The starting design is a 69-residue minibinder that lays its second and third helices, and the loop joining them, against a bacterial tRNA-specific adenosine deaminase. Nothing here was measured experimentally: the structures and the effects on binding are all computational predictions.

Target sequence: MNHEYFMNEALIEAKKALAKNEVPIGAVIVREGEIIGRGHNLCETNNDATAHAEIMALRNAGQGLGTWRLNGALIYVTIEPCPMCAGALINSRIETVVYGADEPKFGSAGSQINLLQFPGFNHQVRIIAGIQKEECENLIKGFFKTLRERKKK

Starting binder sequence: GLRMTASDRAQYERIYDSQYERYVRKGGNPDKFAAIFEYFVSIYFDEGEEVDEEDLDIFEEDFRAYLDR

Predicted complex (target, then binder):
């Protein structure tokens, strides 16, 4: 599986969020080498605390396939999932999460807590970290640089 | 990793201490705060970027918003 290729597709989704003045987080869902779902952060745009890139991608994939169980699928996301999204990945039966940048404040694939591999749950998600990490971090850095420049006269 | 000069470090120390106290008061895990702060500095400023007092004021506001988000 070419993880860098699909993370680049997640970065394309993240740039769509950036263009909407959202925190630039993007995700794609892949099964059998094909992208079956895409999403990016829309929390501010939709006034919806649940509109994270992962949730939008999961909804997109489910609607396209006519099913909510995504067994065998990988999700590529530009930043480590939060607790809400970790639960959604487990519930949707995602096989593997591939993420770029760590998120120390809220990250639930290891930074704060590892929800994805808790042995008491009915499904565990394989974790691949650090794919295109620098590129993912640079996009977030660019967002904050733009925000700072707008606040400085 | 990000290196801070002694001057930059002193300015960050004020923000660090005030935000640490706030973070813990709101129930944050004190063992995680240093990593959170260092991460945010690393994504907020370029390595070697000149940082003036206005930059630090805006940084403090944005860091607080990040913690609260």
């Amino acid at each position: 599986m070419n993880h860098e290729y699909f993370m680049n597709e997640a970065l394309i989704e993240a740039k769509k969020a950036l263009a909407k003045n959202e925190v630039p987080i993007g995700a794609v869902i892949v099964r059998e080498g094909e992208i079956i779902g895409r999403g990016h952060n829309l929390c501010e745009t939709n006034n919806d605390a649940t509109a994270h890139a992962e949730i939008m991608a999961l909804r997109n994939a489910g609607q396209g396939l006519g099913t909510w169980r995504l067994n065998g699928a990988l999700i590529y996301v530009t930043i480590e999932p939060c607790p809400m999204c970790a639960g959604a990945l487990i519930n949707s039966r995602i096989e593997t999460v591939v993420y770029g940048a760590d998120e120390p404040k809220f990250g639930s694939a290891g930074s704060q807590i590892n929800l994805l591999q808790f042995p008491g749950f009915n499904h565990q998600v394989r974790i691949i970290a650090g794919i295109q990490k620098e590129e993912c971090e640079n996009l977030i850095k660019g967002f904050f640089k733009t925000l700072r420049e707008r606040k400085k006269k | 990793g990000l290196r801070m000069t002694a001057s930059d470090r002193a300015q960050y120390e004020r923000i660090y201490d005030s935000q640490y106290e706030r973070y813990v008061r709101k129930g944050g895990n004190p063992d995680k705060f240093a990593a959170i702060f260092e991460y945010f500095v690393s994504i907020y400023f370029d390595e070697g970027e000149e940082v003036d007092e206005e930059d630090l004021d805006i940084f403090e506001e944005d860091f607080r918003a990040y913690l609260d988000r």

The binder's second helix runs from the target loop around P104 and K105, which it meets with I36 and Y39, to the target helix bearing I140 and F144, which it meets with F40, I43 and Y44. Acidic residues in the binder's connecting loop and third helix pair with the target's basic K141, K145, R148, K151 and K152, while binder Y66 reaches back to target E103. All changes are made in the binder, and every residue numbered above 69 belongs to the target.

The first trial combines Y23W and A35E, and it outperforms the starting design in silico. In the first helix, Y23 only grazes target Q112, whereas the larger tryptophan rests against K105. In the second, glutamate turns alanine's marginal contact with P104 into proper packing. Longer reach may help at either position, and both changes are carried forward.

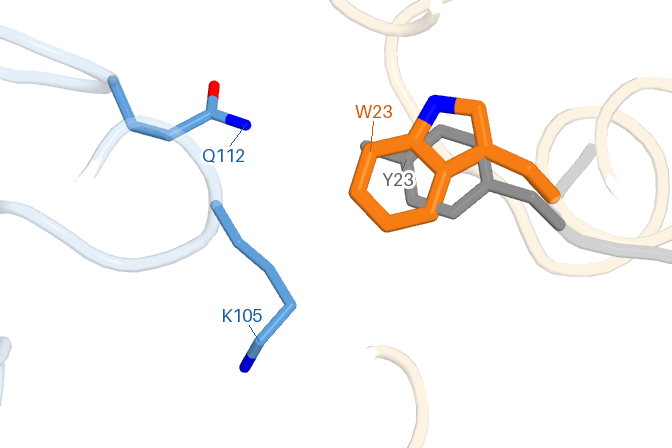
Binder Y23W is shown with target K105 and Q112, with the old side chain gray, the new one orange and the target's residues blue. These views use one predicted model apiece and draw its polar contacts as dashes; the discussion ignores those that don't recur across predictions.

The second trial, L67E, is computed to be unfavorable and is set aside. This third-helix position lies at the fringe of target K105 with either side chain, and the glutamate forms no salt bridge there. The contacts do not explain the decline.

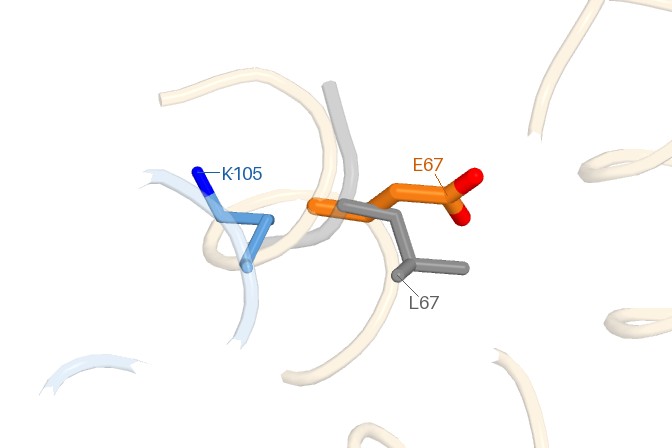
Binder L67E is shown beside target K105.

With I36Y, the third trial is computed to be roughly neutral. Tyrosine preserves isoleucine's packing against P104 and K105 and adds a hydrogen bond to Q112. Other contacts come and go: binder R69 meets F106, for instance, while K32 loses its hydrogen bond to the S111 backbone. Gains and losses may cancel, and I36 stays.

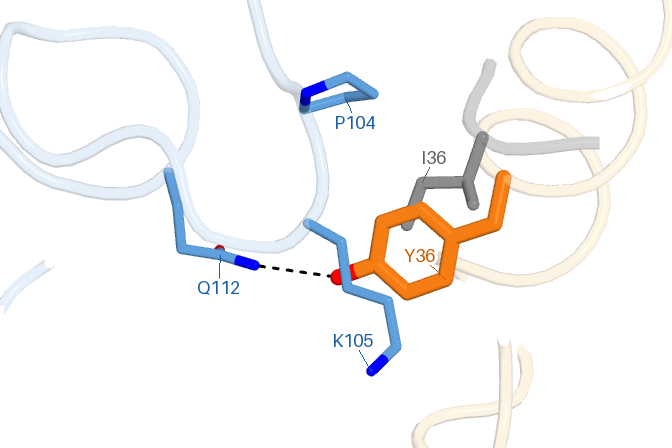
Binder I36Y appears with target P104, K105 and Q112.

In the fourth trial, E49N underperforms in silico. The glutamate in the connecting loop forms a salt bridge with target R148, which the shorter, neutral asparagine hardly reaches. Losing that charge pairing is the likely cost, and E49 is retained.

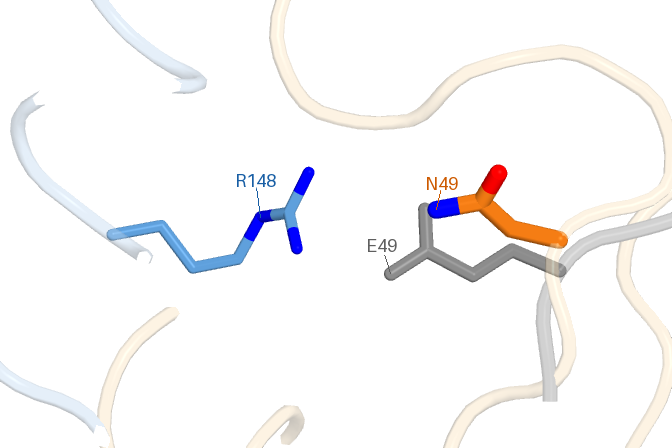
Binder E49N is drawn next to target R148.

The fifth trial pairs I58T with Y66F and is computed to be unfavorable. In the third helix, threonine keeps isoleucine's contact with K151 but not with K152. Phenylalanine still leans on K105, but lacks the hydroxyl that bonds to E103, and the backbone hydrogen bond with K105 also disappears. Either change could be responsible, and neither is kept.

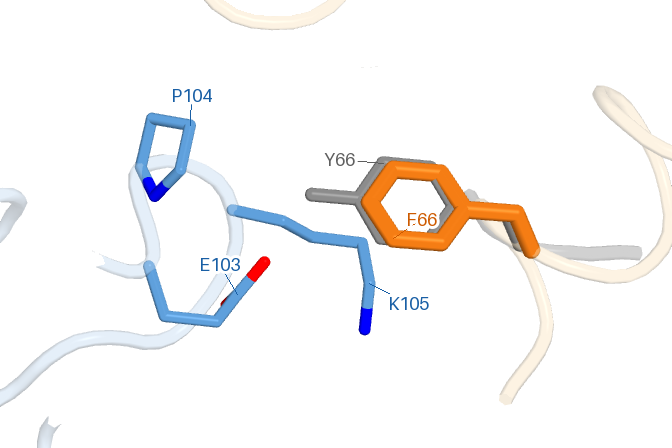
Binder Y66F is shown with target E103, P104 and K105.

F45M, Y66L and R69M, the sixth trial, underperform severely in silico and are discarded. Beforehand, loop residue F45 engages K141 and R148, Y66 holds E103 and K105, and the terminal R69 skims K105. The variant cannot be placed reliably on the target. Removing aromatic side chains from separate parts of the interface is a plausible cause.

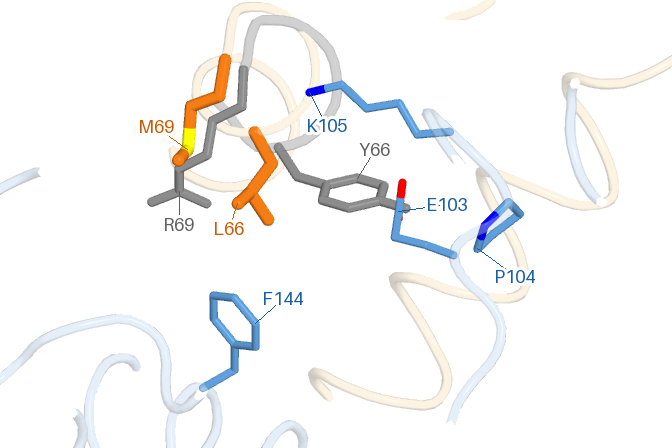
Binder Y66L and R69M appear with target E103, P104, K105 and F144.

The seventh trial, I36V with Y44F, is computed to be unfavorable and is not adopted. Valine touches the same P104 and K105 as isoleucine, though with less nonpolar surface. Phenylalanine retains tyrosine's contacts with R148 but leaves F144, and neighboring I43 shifts from I140 to K141. These modest rearrangements do not single out a cause.

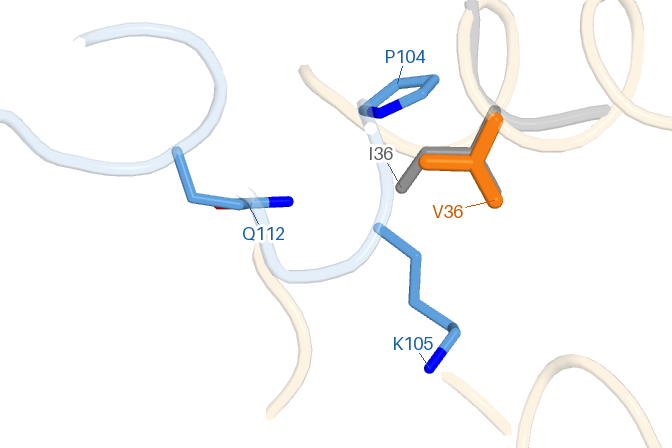
Binder I36V is drawn with target P104, K105 and Q112.

Combining I43L and D55K, the eighth trial underperforms by a wide margin in silico. Leucine maintains the packing against I140 and F144 and extends it to K141. In the third helix, lysine gives up aspartate's salt bridge with K152 and brings a positive charge close to R148. Repulsion seems the likelier culprit, although the changes are not separated here. Both are dropped.

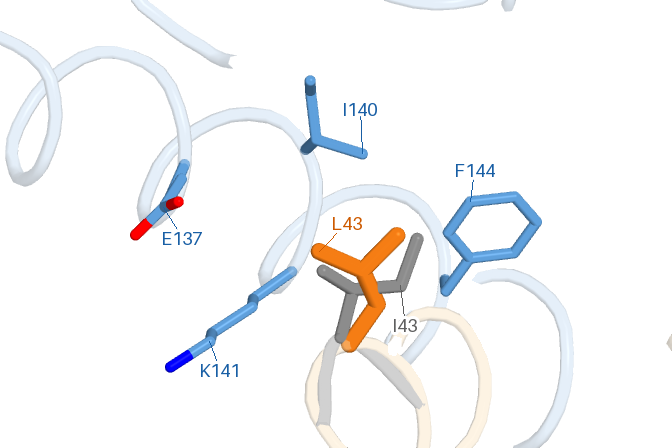
Binder I43L is shown among target E137, I140, K141 and F144.

The ninth trial makes D46A, E54R and R69E, and in silico it is about level with the best design so far. Alanine forfeits D46's salt bridges with K141 and K145. Arginine at 54 stays against K152 and adds hydrogen bonds to the backbone of K151 and K152, perhaps in compensation. Position 69 remains peripheral to K105. None of the changes is carried forward.

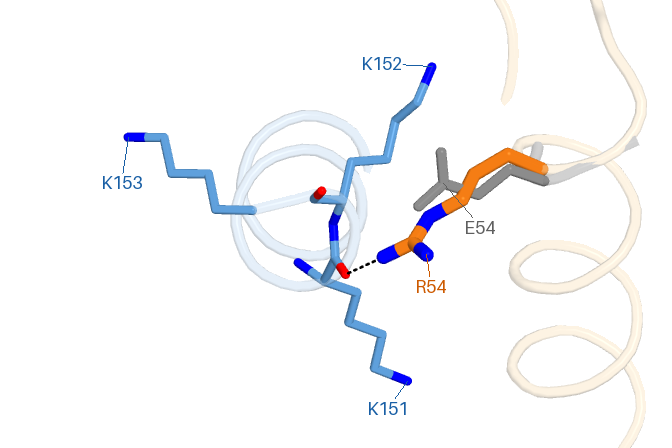
Binder E54R appears beside target K151, K152 and K153.

Together, E35R, E49T and L67A are computed to be strongly unfavorable in the tenth trial and are rejected. E35 had rested on P104, E49 had paired with R148, and L67 had only brushed K105. The variant's position is too uncertain to assign new contacts. Making the binder less negative may suit this basic surface poorly, in keeping with E49N.

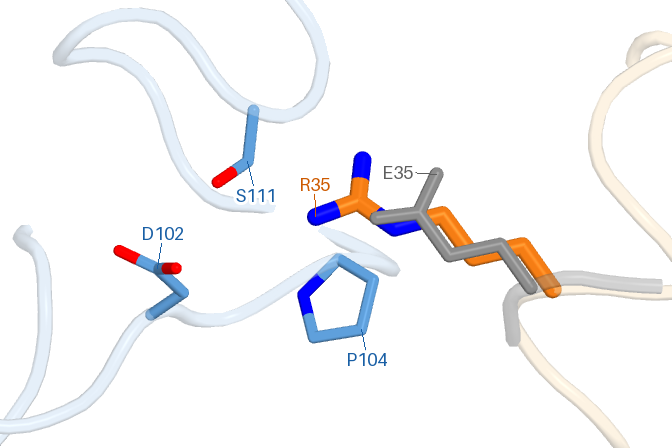
Binder E35R is drawn with target D102, P104 and S111.

The eleventh trial introduces I43L, Y44V and D62I, and it outperforms the best design so far in silico. Leucine covers I140 and F144, as isoleucine did. Valine leaves F144 but keeps the packing and backbone hydrogen bond with R148, so a ring appears dispensable at 44. Isoleucine at 62 exchanges a salt bridge with K151 for packing against L147 and K151. That added nonpolar contact is an attractive explanation, but credit belongs to the set, which is carried forward whole.

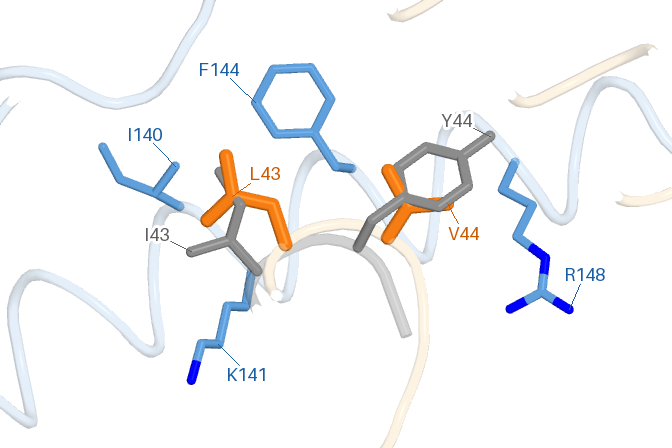
Binder I43L and Y44V are shown with target I140, K141, F144 and R148.

In the twelfth trial, K32N, I36E and S42N underperform heavily in silico and are abandoned. Along the unchanged second helix, K32 bonds to the S111 backbone and lies against Q112, I36 covers P104 and K105, and S42 scarcely meets K141. No dependable arrangement emerges for the variant. Shortening residue 32 or placing a charge against the proline could each contribute.

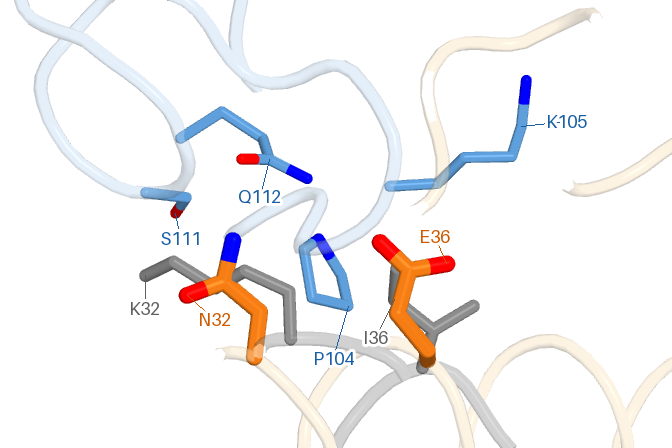
Binder I36E and K32N, with the variant laid onto the earlier design's pose, are shown with target P104, K105, S111 and Q112.

D55L alone makes up the thirteenth trial and is computed to be favorable. The aspartate at this stage forms salt bridges with R148 and K152; leucine instead nestles against both, and binder L43 gains contact with K141. Arginine and lysine carry their charges on long hydrocarbon stems, and covering these may be worth more than solvent-exposed ion pairs. The change joins the best design so far.

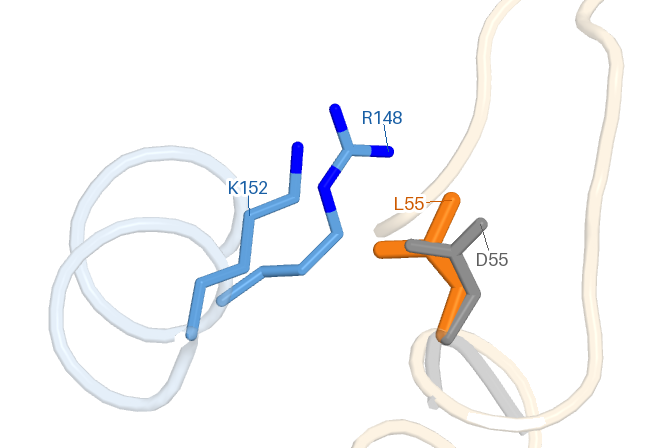
Binder D55L appears with target R148 and K152.

The fourteenth trial, F40Y, underperforms in silico. Phenylalanine in the second helix sits against target F144, whereas tyrosine makes only glancing contact with E103, K105 and F144. Binder Y66 also loses its hydrogen bond to E103 and its packing with K105. Despite new contacts elsewhere, the extra hydroxyl seems to disturb a snug nonpolar site, and F40 remains.

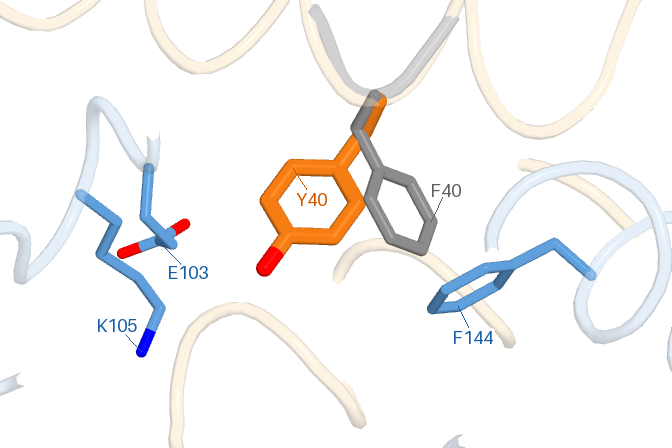
Binder F40Y is drawn with target E103, K105 and F144.

For R9E, L43V and V44Y, the fifteenth trial, the computed effect is sharply unfavorable. Position 9, in the first helix, has no lasting target contact in either form, and tyrosine at 44 engages R148 much as valine does. Valine at 43 keeps F144 but loses I140 and K141, while binder F45 and L55 also lose their packing. A poorer fit across this region is the probable cause, and the set is discarded.

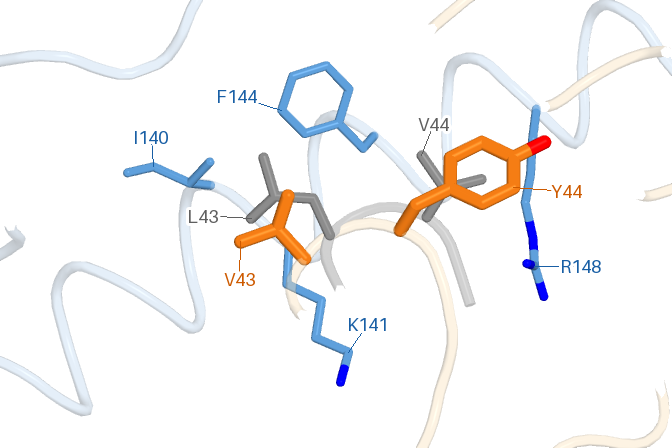
Binder L43V and V44Y appear with target I140, K141, F144 and R148.

In the sixteenth trial, I58L greatly underperforms in silico and is not kept. Isoleucine touches R148, K151 and K152, while leucine reaches only the lysines, and binder E54 loses its hydrogen bond to the K153 backbone. As the side chains are isomers, branching presumably matters here, though the contacts only partly explain so large an effect.

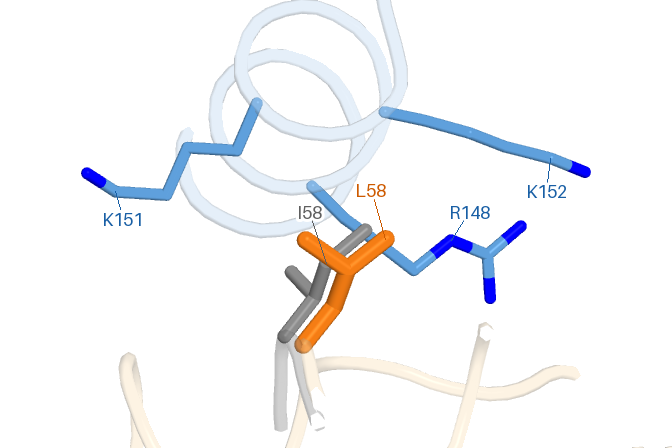
Binder I58L is shown beside target R148, K151 and K152.

The seventeenth trial joins F45Y, E54K and E61D and is computed to be highly unfavorable. Tyrosine at 45 still lies on R148. Lysine at 54 trades the K153 backbone bond for contact with K152, and aspartate at 61 keeps the K151 salt bridge without glutamate's packing. Binder R69 also loses its salt bridge with target E44. The losses may accumulate; charge reversal at 54 is a doubtful explanation alone, since the set containing E54R was tolerated. None is retained.

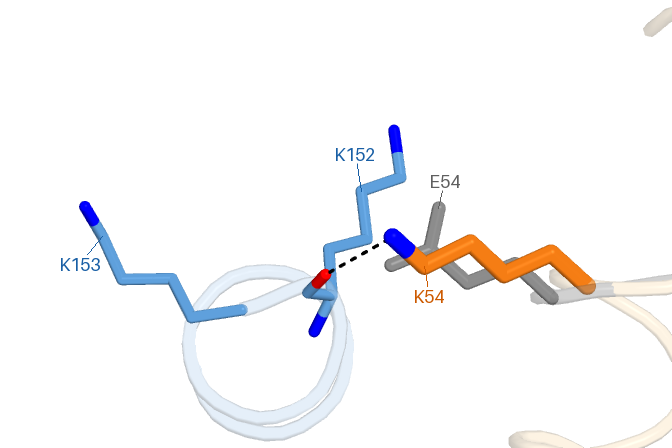
Binder E54K is drawn next to target K152 and K153.

I36D and Y39V, the eighteenth trial, underperform drastically in silico and are rejected. Both original side chains cover P104, with I36 also meeting K105, and the variant has no trustworthy placement. A short acid and a smaller nonpolar residue probably shield the proline poorly.

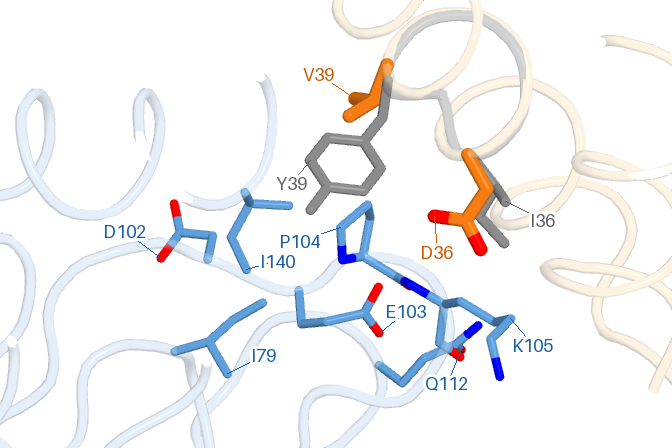
Binder Y39V and I36D, with the variant laid onto the earlier design's pose, appear with target I79, D102, E103, P104, K105, Q112 and I140.

The best design overall comes from the thirteenth trial. It carries Y23W, A35E, I43L, Y44V, D55L and D62I, has a confidently predicted interface, and far outperforms the starting design in silico.

Final binder sequence: GLRMTASDRAQYERIYDSQYERWVRKGGNPDKFAEIFEYFVSLVFDEGEEVDEELLDIFEEIFRAYLDR

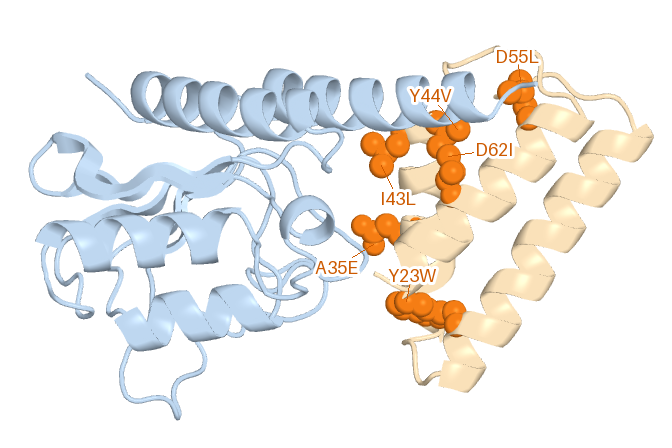
The whole final complex is shown with the target pale blue, the binder pale orange and the side chains that differ from the start as orange spheres.

The predictions favor a binder that covers this target with closely fitting nonpolar side chains, supported by selected polar contacts. At the target's P104 and K105 loop, they favor bulky residues at binder positions 36 and 39, the pair W23 and E35, and a tyrosine at 66 that can bond to E103, with K32 reaching S111 nearby. Against I140 and F144, they favor phenylalanine at 40 and leucine at 43, while valine suffices at 44. Along the basic stretch from R148 to K152, they favor leucine at 55 and isoleucine at 58 and 62, flanked by F45 and the glutamates at 49 and 61.

The clearest preferences, resting on single changes, are for F40, E49, L55 and I58; most others are inferred from combined changes or modelled contacts. The predictions argue against a hydroxyl at 40, different branching at 58, loss of the acid at 49 and glutamate at 67, and less directly against acids at 36, a smaller residue at 43 and a positive charge at 55. Even on this basic surface an acid is not always the preferred partner: target R148 is predicted to be well served by a glutamate from position 49 and a leucine from position 55.